The target was EIICBA-Glc 2 from Bacillaceae.

Target sequence: MKDTTLGSVFKLPFDGYIVPLEEVPDAVFSSKMMGDGFAIEPTNNTLISPINGEVVSTFPTKHAIGLKTGQGLELLIHVGVETVNLNGKGFTCLIKEGEKVTQGTPLLKIDLNYIKENAKSLVTPIIFTNLSEHNQIQLLKTGYNEQGITNIIELVSKKQ

Starting minibinder: MRRERRRREVRRLFYADAERIPAQLVAFLRRKGARSPIEQLRFLDSPEDLTVEDYEEFRAALAA

Structure prediction before any mutation:
């Protein structure tokens, strides 16, 4: 039986430079204690939803969004590094907890210049927070890529 | 503010440990009631929940 791959349905949520999660300059993310995924350094101002699903978490500081697919896979998108310390400046949240979203739905507007000047990094971890211990994320593309493309990542078995 | 600066210092100490001993940090955060990764991140970022006493408790547990 062939499983549906994450790669064909997950859309890149920013324009930007894709890097492995291990290169995020924040050990909370790069140690994978939050889960597995990848990161992107954004070059545009609008975060879109990479999946169809539901907004399950927002933050008072507006720098991160938690999403859940219809199949129950949970995703954290955390814009930048140490951006909680901006206290919401540079972020406009466009959705609410409990809201249903589709791929391409705008989630946040961000002020790239403000964040770049006032935070540690723009590098944005995108992490699956509830993967089975037997699974991991394989990164298929790096470097500059356009928002909305697919085949960025694949969900793979660790023991295969 | 003084409380926020102190919280940032404690947060840095936990973050240094995230690099070296992430599994033990996750176990501690779960015992403090932060069961999911998002709850753990919120705990690390919370000015009301993240104290010097929490960090000292964590380090004491590691030494035992």
């Amino acid at each position: 039986m062939k499983d549906t791959t994450l790669g064909s349905v997950f859309k890149l949520p920013f324009d930007g430079y894709i890097v492995p999660l291990e290169e995020v300059p924040d050990a909370v993310f790069s140690s994978k204690m939050m889960g597995d995924g990848f990161a992107i350094e954004p070059t545009n101002n609008t975060l879109i939803s990479p999946i169809n699903g539901e907004v399950v978490s927002t933050f008072p500081t507006k720098h991160a969004i938690g999403l859940k697919t219809g199949q129950g896979l949970e995703l954290l998108i955390h814009v930048g590094v140490e951006t909680v310390n901006l206290n919401g400046k540079g972020f406009t949240c466009l959705i609410k907890e409990g809201e249903k979203v589709t791929q391409g739905t705008p989630l946040l507007k961000i002020d790239l210049n403000y964040i770049k000047e006032n935070a540690k990094s723009l590098v944005t971890p995108i992490i699956f927070t509830n993967l089975s211990e037997h699974n991991q994320i394989q990164l298929l593309k790096t470097g500059y890529n356009e928002q909305g493309i697919t085949n960025i990542i694949e969900l793979v078995s660790k023991k295969q | 503010m003084r409380r926020e600066r102190r919280r940032r210092e404690v947060r840095r100490l936990f973050y240094a440990d995230a690099e070296r001993i992430p599994a033990q940090l996750v176990a501690f955060l779960r015992r403090k009631g932060a069961r999911s990764p998002i709850e753990q991140l919120r705990f690390l970022d919370s000015p009301e929940d993240l104290t010097v006493e929490d960090y000292e408790e964590f380090r004491a547990a590691l030494a035992a």

All structures and binding effects here were computed, and experiments would be needed to confirm them.

## Round 1: Y15F/R42V

Binder Y15, in helix 1, lay against target D26 and V28. R42, in helix 3, touched target F59, hydrogen-bonded to the T58 backbone and formed a salt bridge with E97. The variant ranked lower than the starting design, which remained the template for further replacements. No reliable pose emerged, but both replacements removed polar groups, and valine could not have reproduced arginine's bonds.

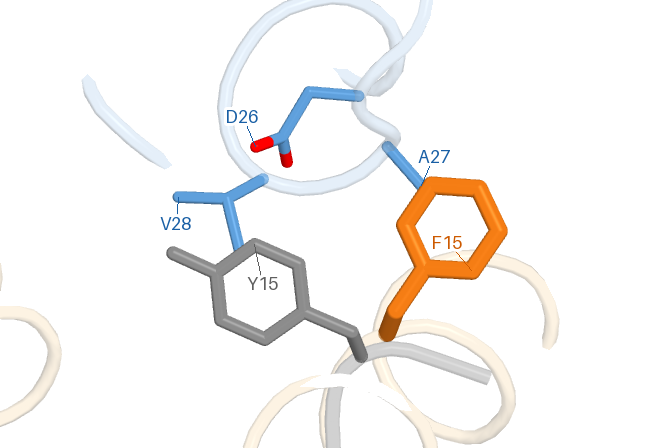
Y15F beside target D26, A27 and V28, with the old side chain gray, the new one orange and target residues blue. Only one of the repeated predictions is pictured each time, with dashes for its possible hydrogen bonds; some don't hold up in repeat predictions, and the text doesn't count them.

## Round 2: A18Q/L44F

A18 in helix 1 rested on target A27 and V28, while L44 in helix 3 grazed target V28 and M33. This pair ranked far lower and could not be docked with confidence. Both side chains grew, so crowding near target V28 was plausible.

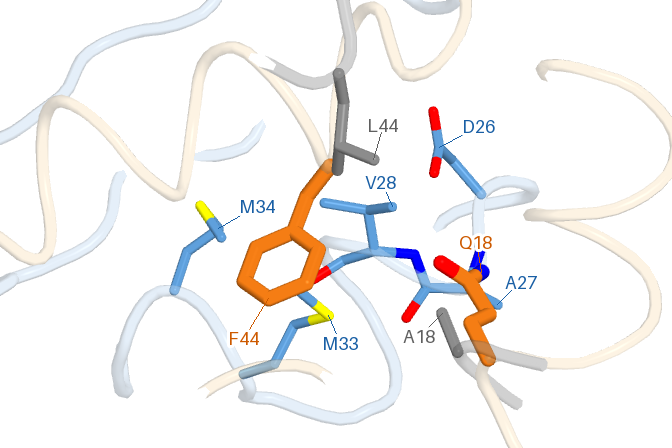
A18Q/L44F laid onto the template's pose, near target A27, V28 and M33.

## Round 3: R42K

Lysine replaced the arginine that contacted target T58, F59 and E97. The design ranked higher and became the template. K42 kept the backbone hydrogen bond to target T58 and the packing against F59, though this model lacked the E97 salt bridge. The contacts did not explain the gain.

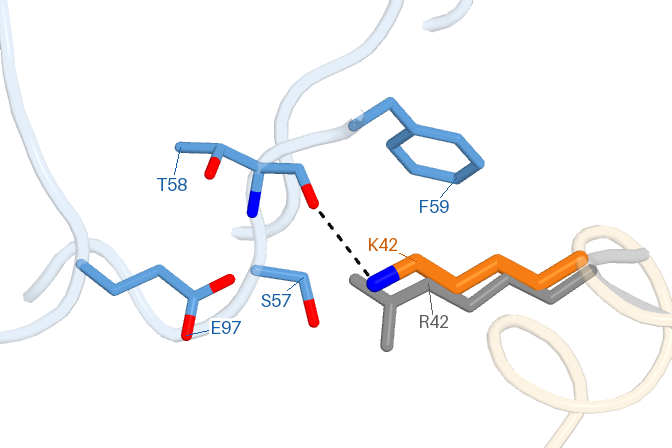
R42K with target S57, T58, F59 and E97.

## Round 4: Y15R/L41Q

Y15 lay on target D26 and V28, and L41 in helix 3 on target F29 and F59. Ranking higher, the pair was carried forward. R15 kept its contacts and added a salt bridge to target D26. Q41 retained both phenylalanines, reached target L76 and H78, and hydrogen-bonded to the histidine. Either replacement may have helped by adding a polar bond without sacrificing packing.

Elsewhere, binder R8, R11 and P22 gained packing against target N85, V84 and M33, respectively. P22 loosened from target S31, and binder I38 from target S57 and F59.

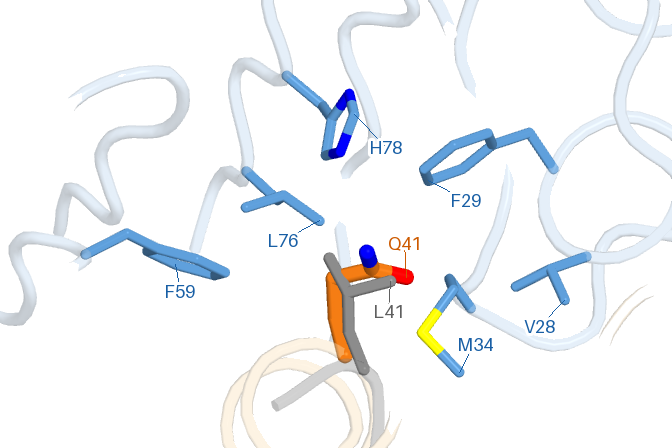
L41Q among target F29, F59, L76 and H78.

## Round 5: E4K/R11K/L44F

In helix 1, E4 hydrogen-bonded to target N87, and R11 touched target V84 and bonded to N85. L44 sat against target V28. The combination ranked far lower, with no dependable pose. L44F had also appeared in round 2, making it a suspect, although disrupted hydrogen bonds could have contributed.

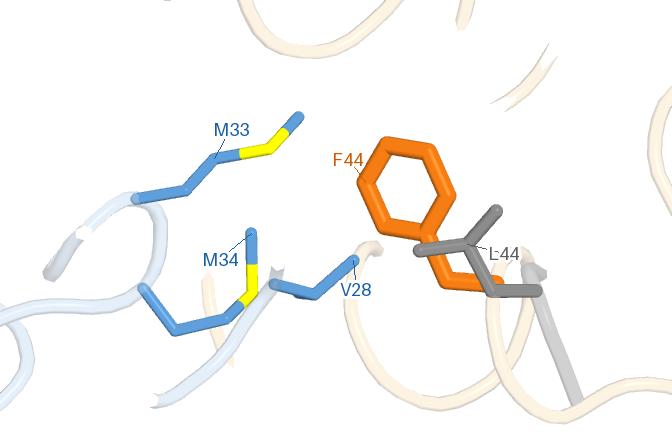
L44F beside target V28, M33 and M34.

## Round 6: R12E/K42N/L44F

R12 in helix 1 formed a salt bridge with target E82, and L44 touched target V28. In this template, K42 bonded to target S57, the T58 backbone and E97 while lying against F59. The result ranked far lower, and its placement was uncertain. Repulsion from target E82, asparagine's shorter reach and phenylalanine's bulk were all possible causes.

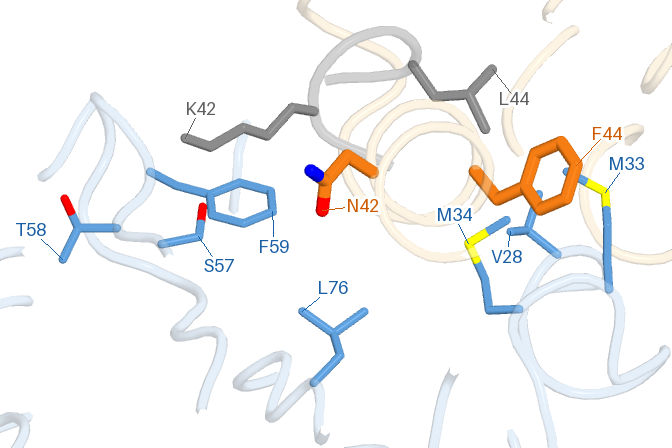
K42N/L44F superimposed on the template's pose, with target V28, S57, T58 and F59.

## Round 7: E19F/P37I

E19 in helix 1 only brushed target A27, whereas P37 in helix 3 nestled against target M34 and T129. Their replacements ranked far lower and gave no convincing complex. Exchanging proline's compact ring for a branched chain may have spoiled the fit, but that effect was not isolated.

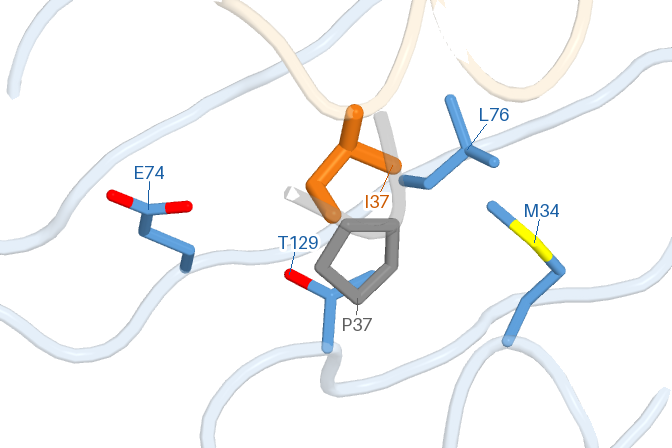
P37I near target M34, E74, L76 and T129.

## Round 8: I21S/V26K/F43M

V26 in helix 2 touched target M33. Neither binder I21, in a loop, nor F43, in helix 3, made steady target contact. This variant ranked higher and took over as the template. K26 still lay against target M33 and added a hydrogen bond to its backbone, while S21 and M43 stayed off the interface. Binder R11 lost its packing against target V84, as did binder D45 against target H63.

Lysine can rest its carbon chain on methionine while its amine reaches a carbonyl. That offered a likely explanation, though the other two replacements could also have mattered.

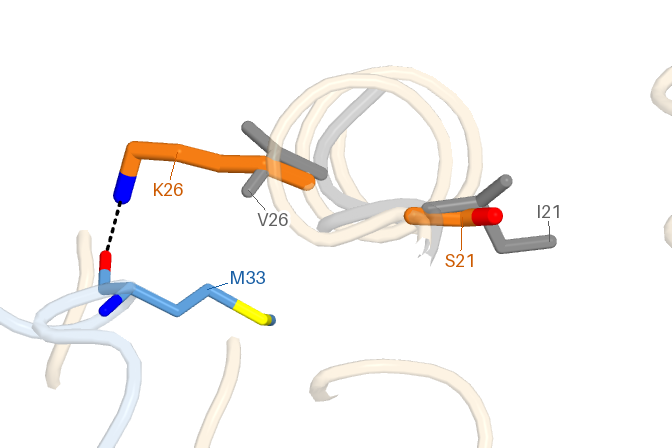
V26K/I21S shown with target M33.

## Round 9: R3E/R5E/P47N

R3 and R5 in helix 1 and P47 in a loop had no lasting target contacts. The variant ranked about level with the template and was not kept. The new residues also lacked steady contacts, which probably explained the tolerance of charge reversals. Binder Q40 and D45 gained packing against target M34 and H63, respectively, without evident benefit.

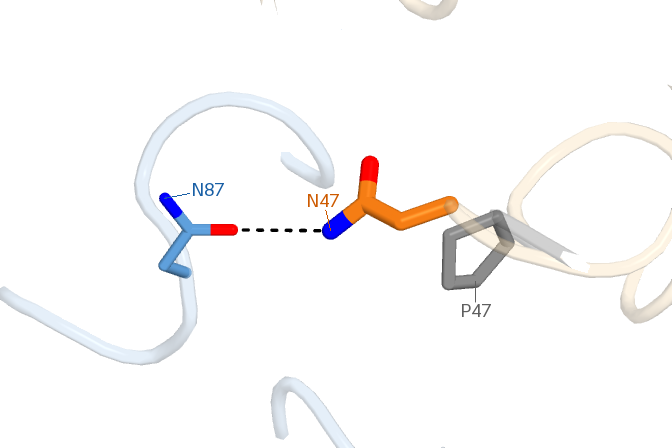
P47N shown with target N87.

## Round 10: A18N/E19L/Q41Y

A18 sat on target A27 and V28, and binder E19 skimmed A27. Q41 lay among target F29, F59, L76 and H78. The design ranked far lower, leaving no trustworthy pose. Tyrosine might have overfilled glutamine's site, or asparagine might have needed more room than alanine had.

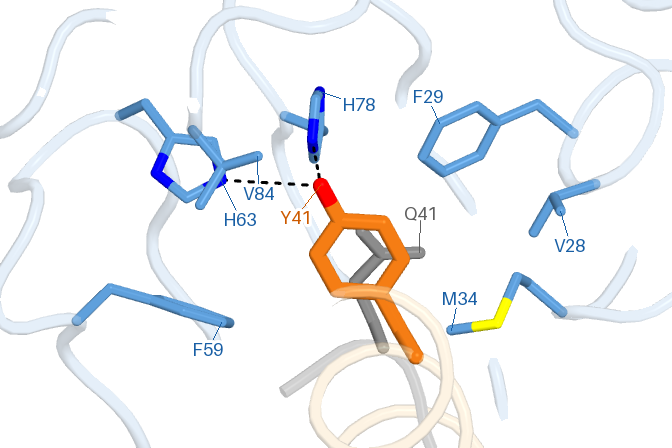
Q41Y among target F29, F59, H63 and H78.

## Round 11: A18T/K26M

A18 contacted target A27 and V28, and K26 engaged target M33. Together the replacements ranked far lower, and the binding geometry was unresolved. Methionine could not supply lysine's hydrogen bond to the target backbone, while branched threonine may have crowded the alanine site.

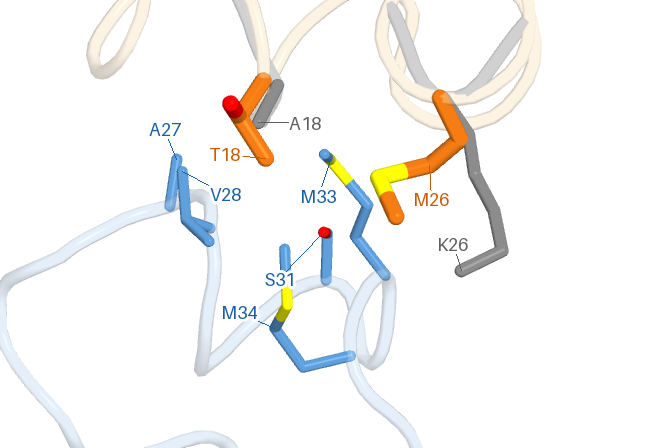
A18T/K26M laid onto the template's pose, beside target A27, V28 and M33.

## Round 12: A61E

A61 in helix 4 had no steady target partner. With glutamate there the design ranked about the same, so the template stood. E61 found no partner either, suggesting that this position mattered little, although binder Q40 gained packing against target M34.

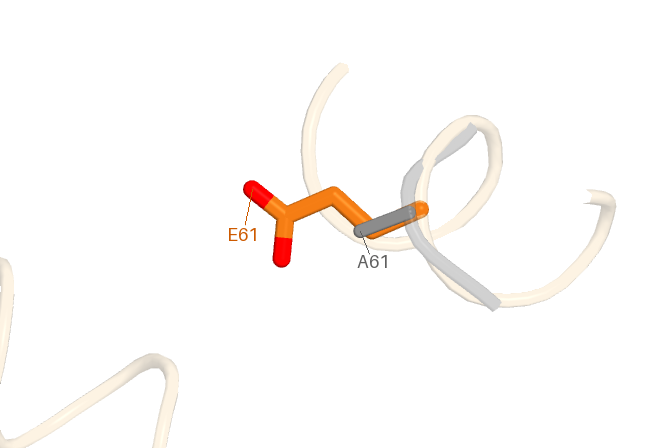
A61E, with no target residue close enough to draw.

## Round 13: R5E/A61E

Both R5 and A61 lay outside the interface. The ranking was essentially unchanged, and neither replacement was retained. The glutamates made no stable target contacts, so extra negative charge appeared harmless at these sites.

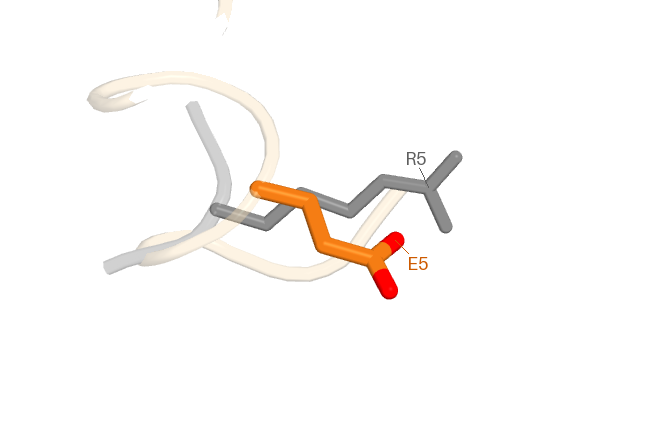
R5E, with no target residue near enough to show.

## Round 14: L44Q

L44 made a hydrophobic contact with target V28. This single replacement ranked far lower. Q44 only grazed target V28, M33 and M34. Binder R8, R15 and A18 lost packing against target N85, V28 and A27, respectively, and binder E19 came near the like-charged target D26. Leucine's nonpolar side chain probably helped seat the wider interface, including helix 1.

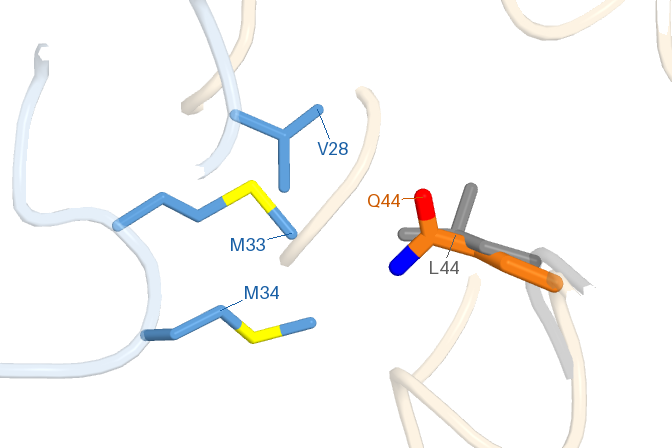
L44Q beside target V28, M33 and M34.

## Round 15: Q40M/L44Y

In helix 3, Q40 lightly touched target M34 and L44 rested on target V28. The variant ranked far lower than the template. Both new residues packed against those partners, but binder R15 lost its target D26 salt bridge and V28 packing, and binder R8 its packing against target N85. Binder E19 paired with target K120 but approached the acidic D26 and E82. Tyrosine may have displaced helix 1, suggesting that shape mattered at position 44 as well as hydrophobicity.

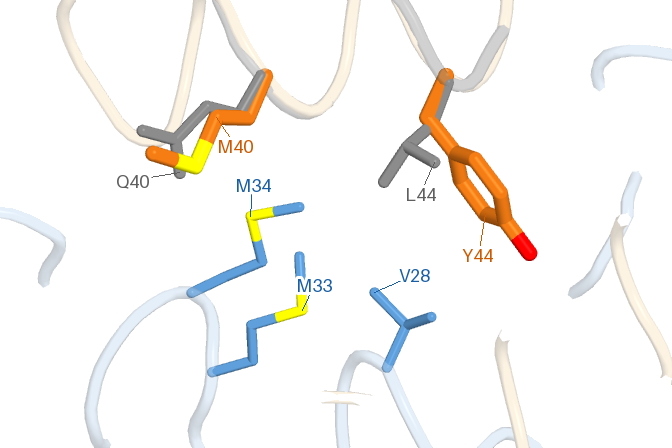
Q40M/L44Y with target V28, M33 and M34.

## Round 16: E4R/Q41I

E4 had no steady contact in this template, while Q41 touched target F29, F59, L76 and H78. The pair ranked lower. R4 just reached target N87, and I41 exchanged target H78 for M34. Binder Q40 and D45 gained packing against target M34 and H63. Losing the histidine contact was a plausible cost, consistent with round 4.

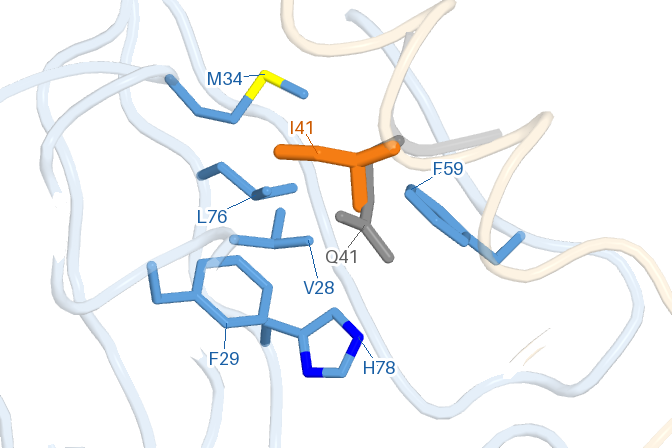
Q41I among target F29, M34, F59, L76 and H78.

## Round 17: A18Y/K26L

A18 lay against target A27 and V28, and K26 touched target M33 and bonded to its backbone. A far lower ranking followed, without a credible pose. As in round 11, enlarging alanine and removing lysine's amine could each have been responsible.

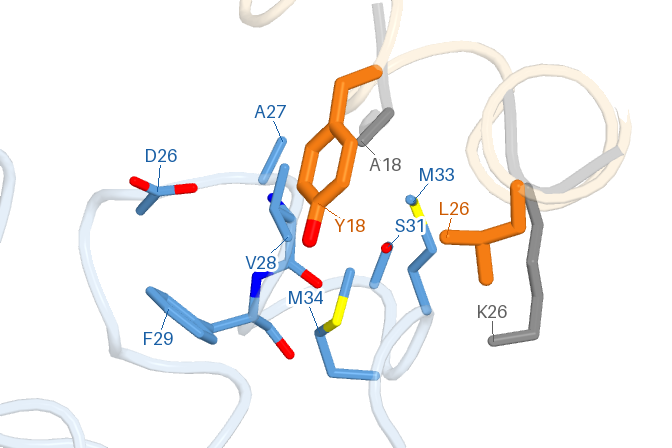
A18Y/K26L superimposed on the template's pose, near target A27, V28 and M33.

## Round 18: A18Y/I38M/K42R

A18 touched target A27 and V28, and I38 in helix 3 skimmed the target strands around S57, F59 and L76. K42 engaged target S57, T58, F59 and E97. This combination ranked far lower and could not be placed reliably. It undid round 3's gain, but tyrosine's bulk was also suspect, since every variant enlarging A18 had fared similarly.

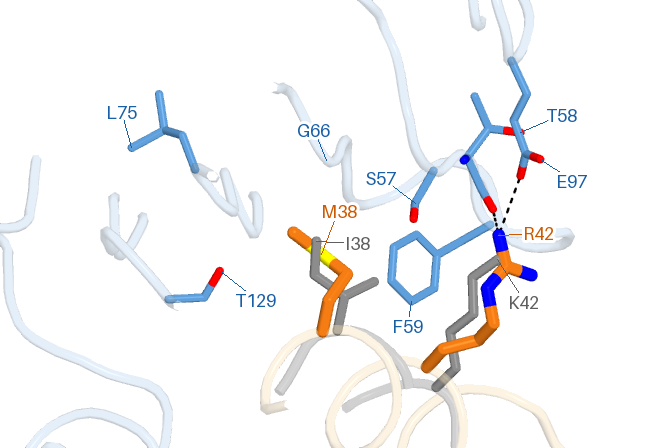
I38M/K42R near target S57, T58, F59 and E97.

## Final design

The best design came from round 8, carried Y15R/I21S/V26K/L41Q/R42K/F43M and ranked far higher than the start.

Final sequence: MRRERRRREVRRLFRADAERSPAQLKAFLRRKGARSPIEQQKMLDSPEDLTVEDYEEFRAALAA

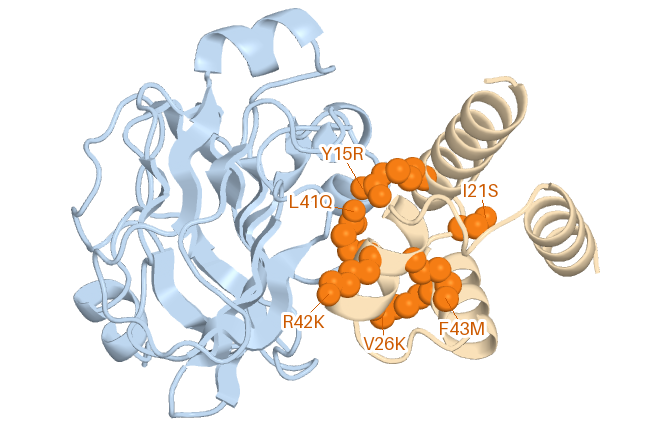
The final complex, with the target pale blue, the binder pale orange and side chains differing from the start as orange spheres.

## What the predictions favored

The predictions favored compact nonpolar contacts: binder A18 and L44 against target V28, binder P22 and L25 against target M33, and binder P37 against target M34 and T129.

Around these, they favored long side chains combining packing with polar ends. R15 paired with target D26, K26 bonded to the target M33 backbone, and K42 reached target S57, T58, F59 and E97. Q41 fitted among target F29, F59, L76 and H78, although its hydrogen bond was absent from the final model. Binder R8 and R11 bonded to target N85, and binder D45 to target H63.

Single replacements supported lysine over arginine at 42 and leucine over glutamine at 44. Combined replacements argued, less directly, against aromatics at 44, anything larger than alanine at 18, hydrophobic replacements at 26 or 41, and losing P37. Adding negative charge away from the interface, at binder positions 3, 5 and 61, made little difference to predicted binding.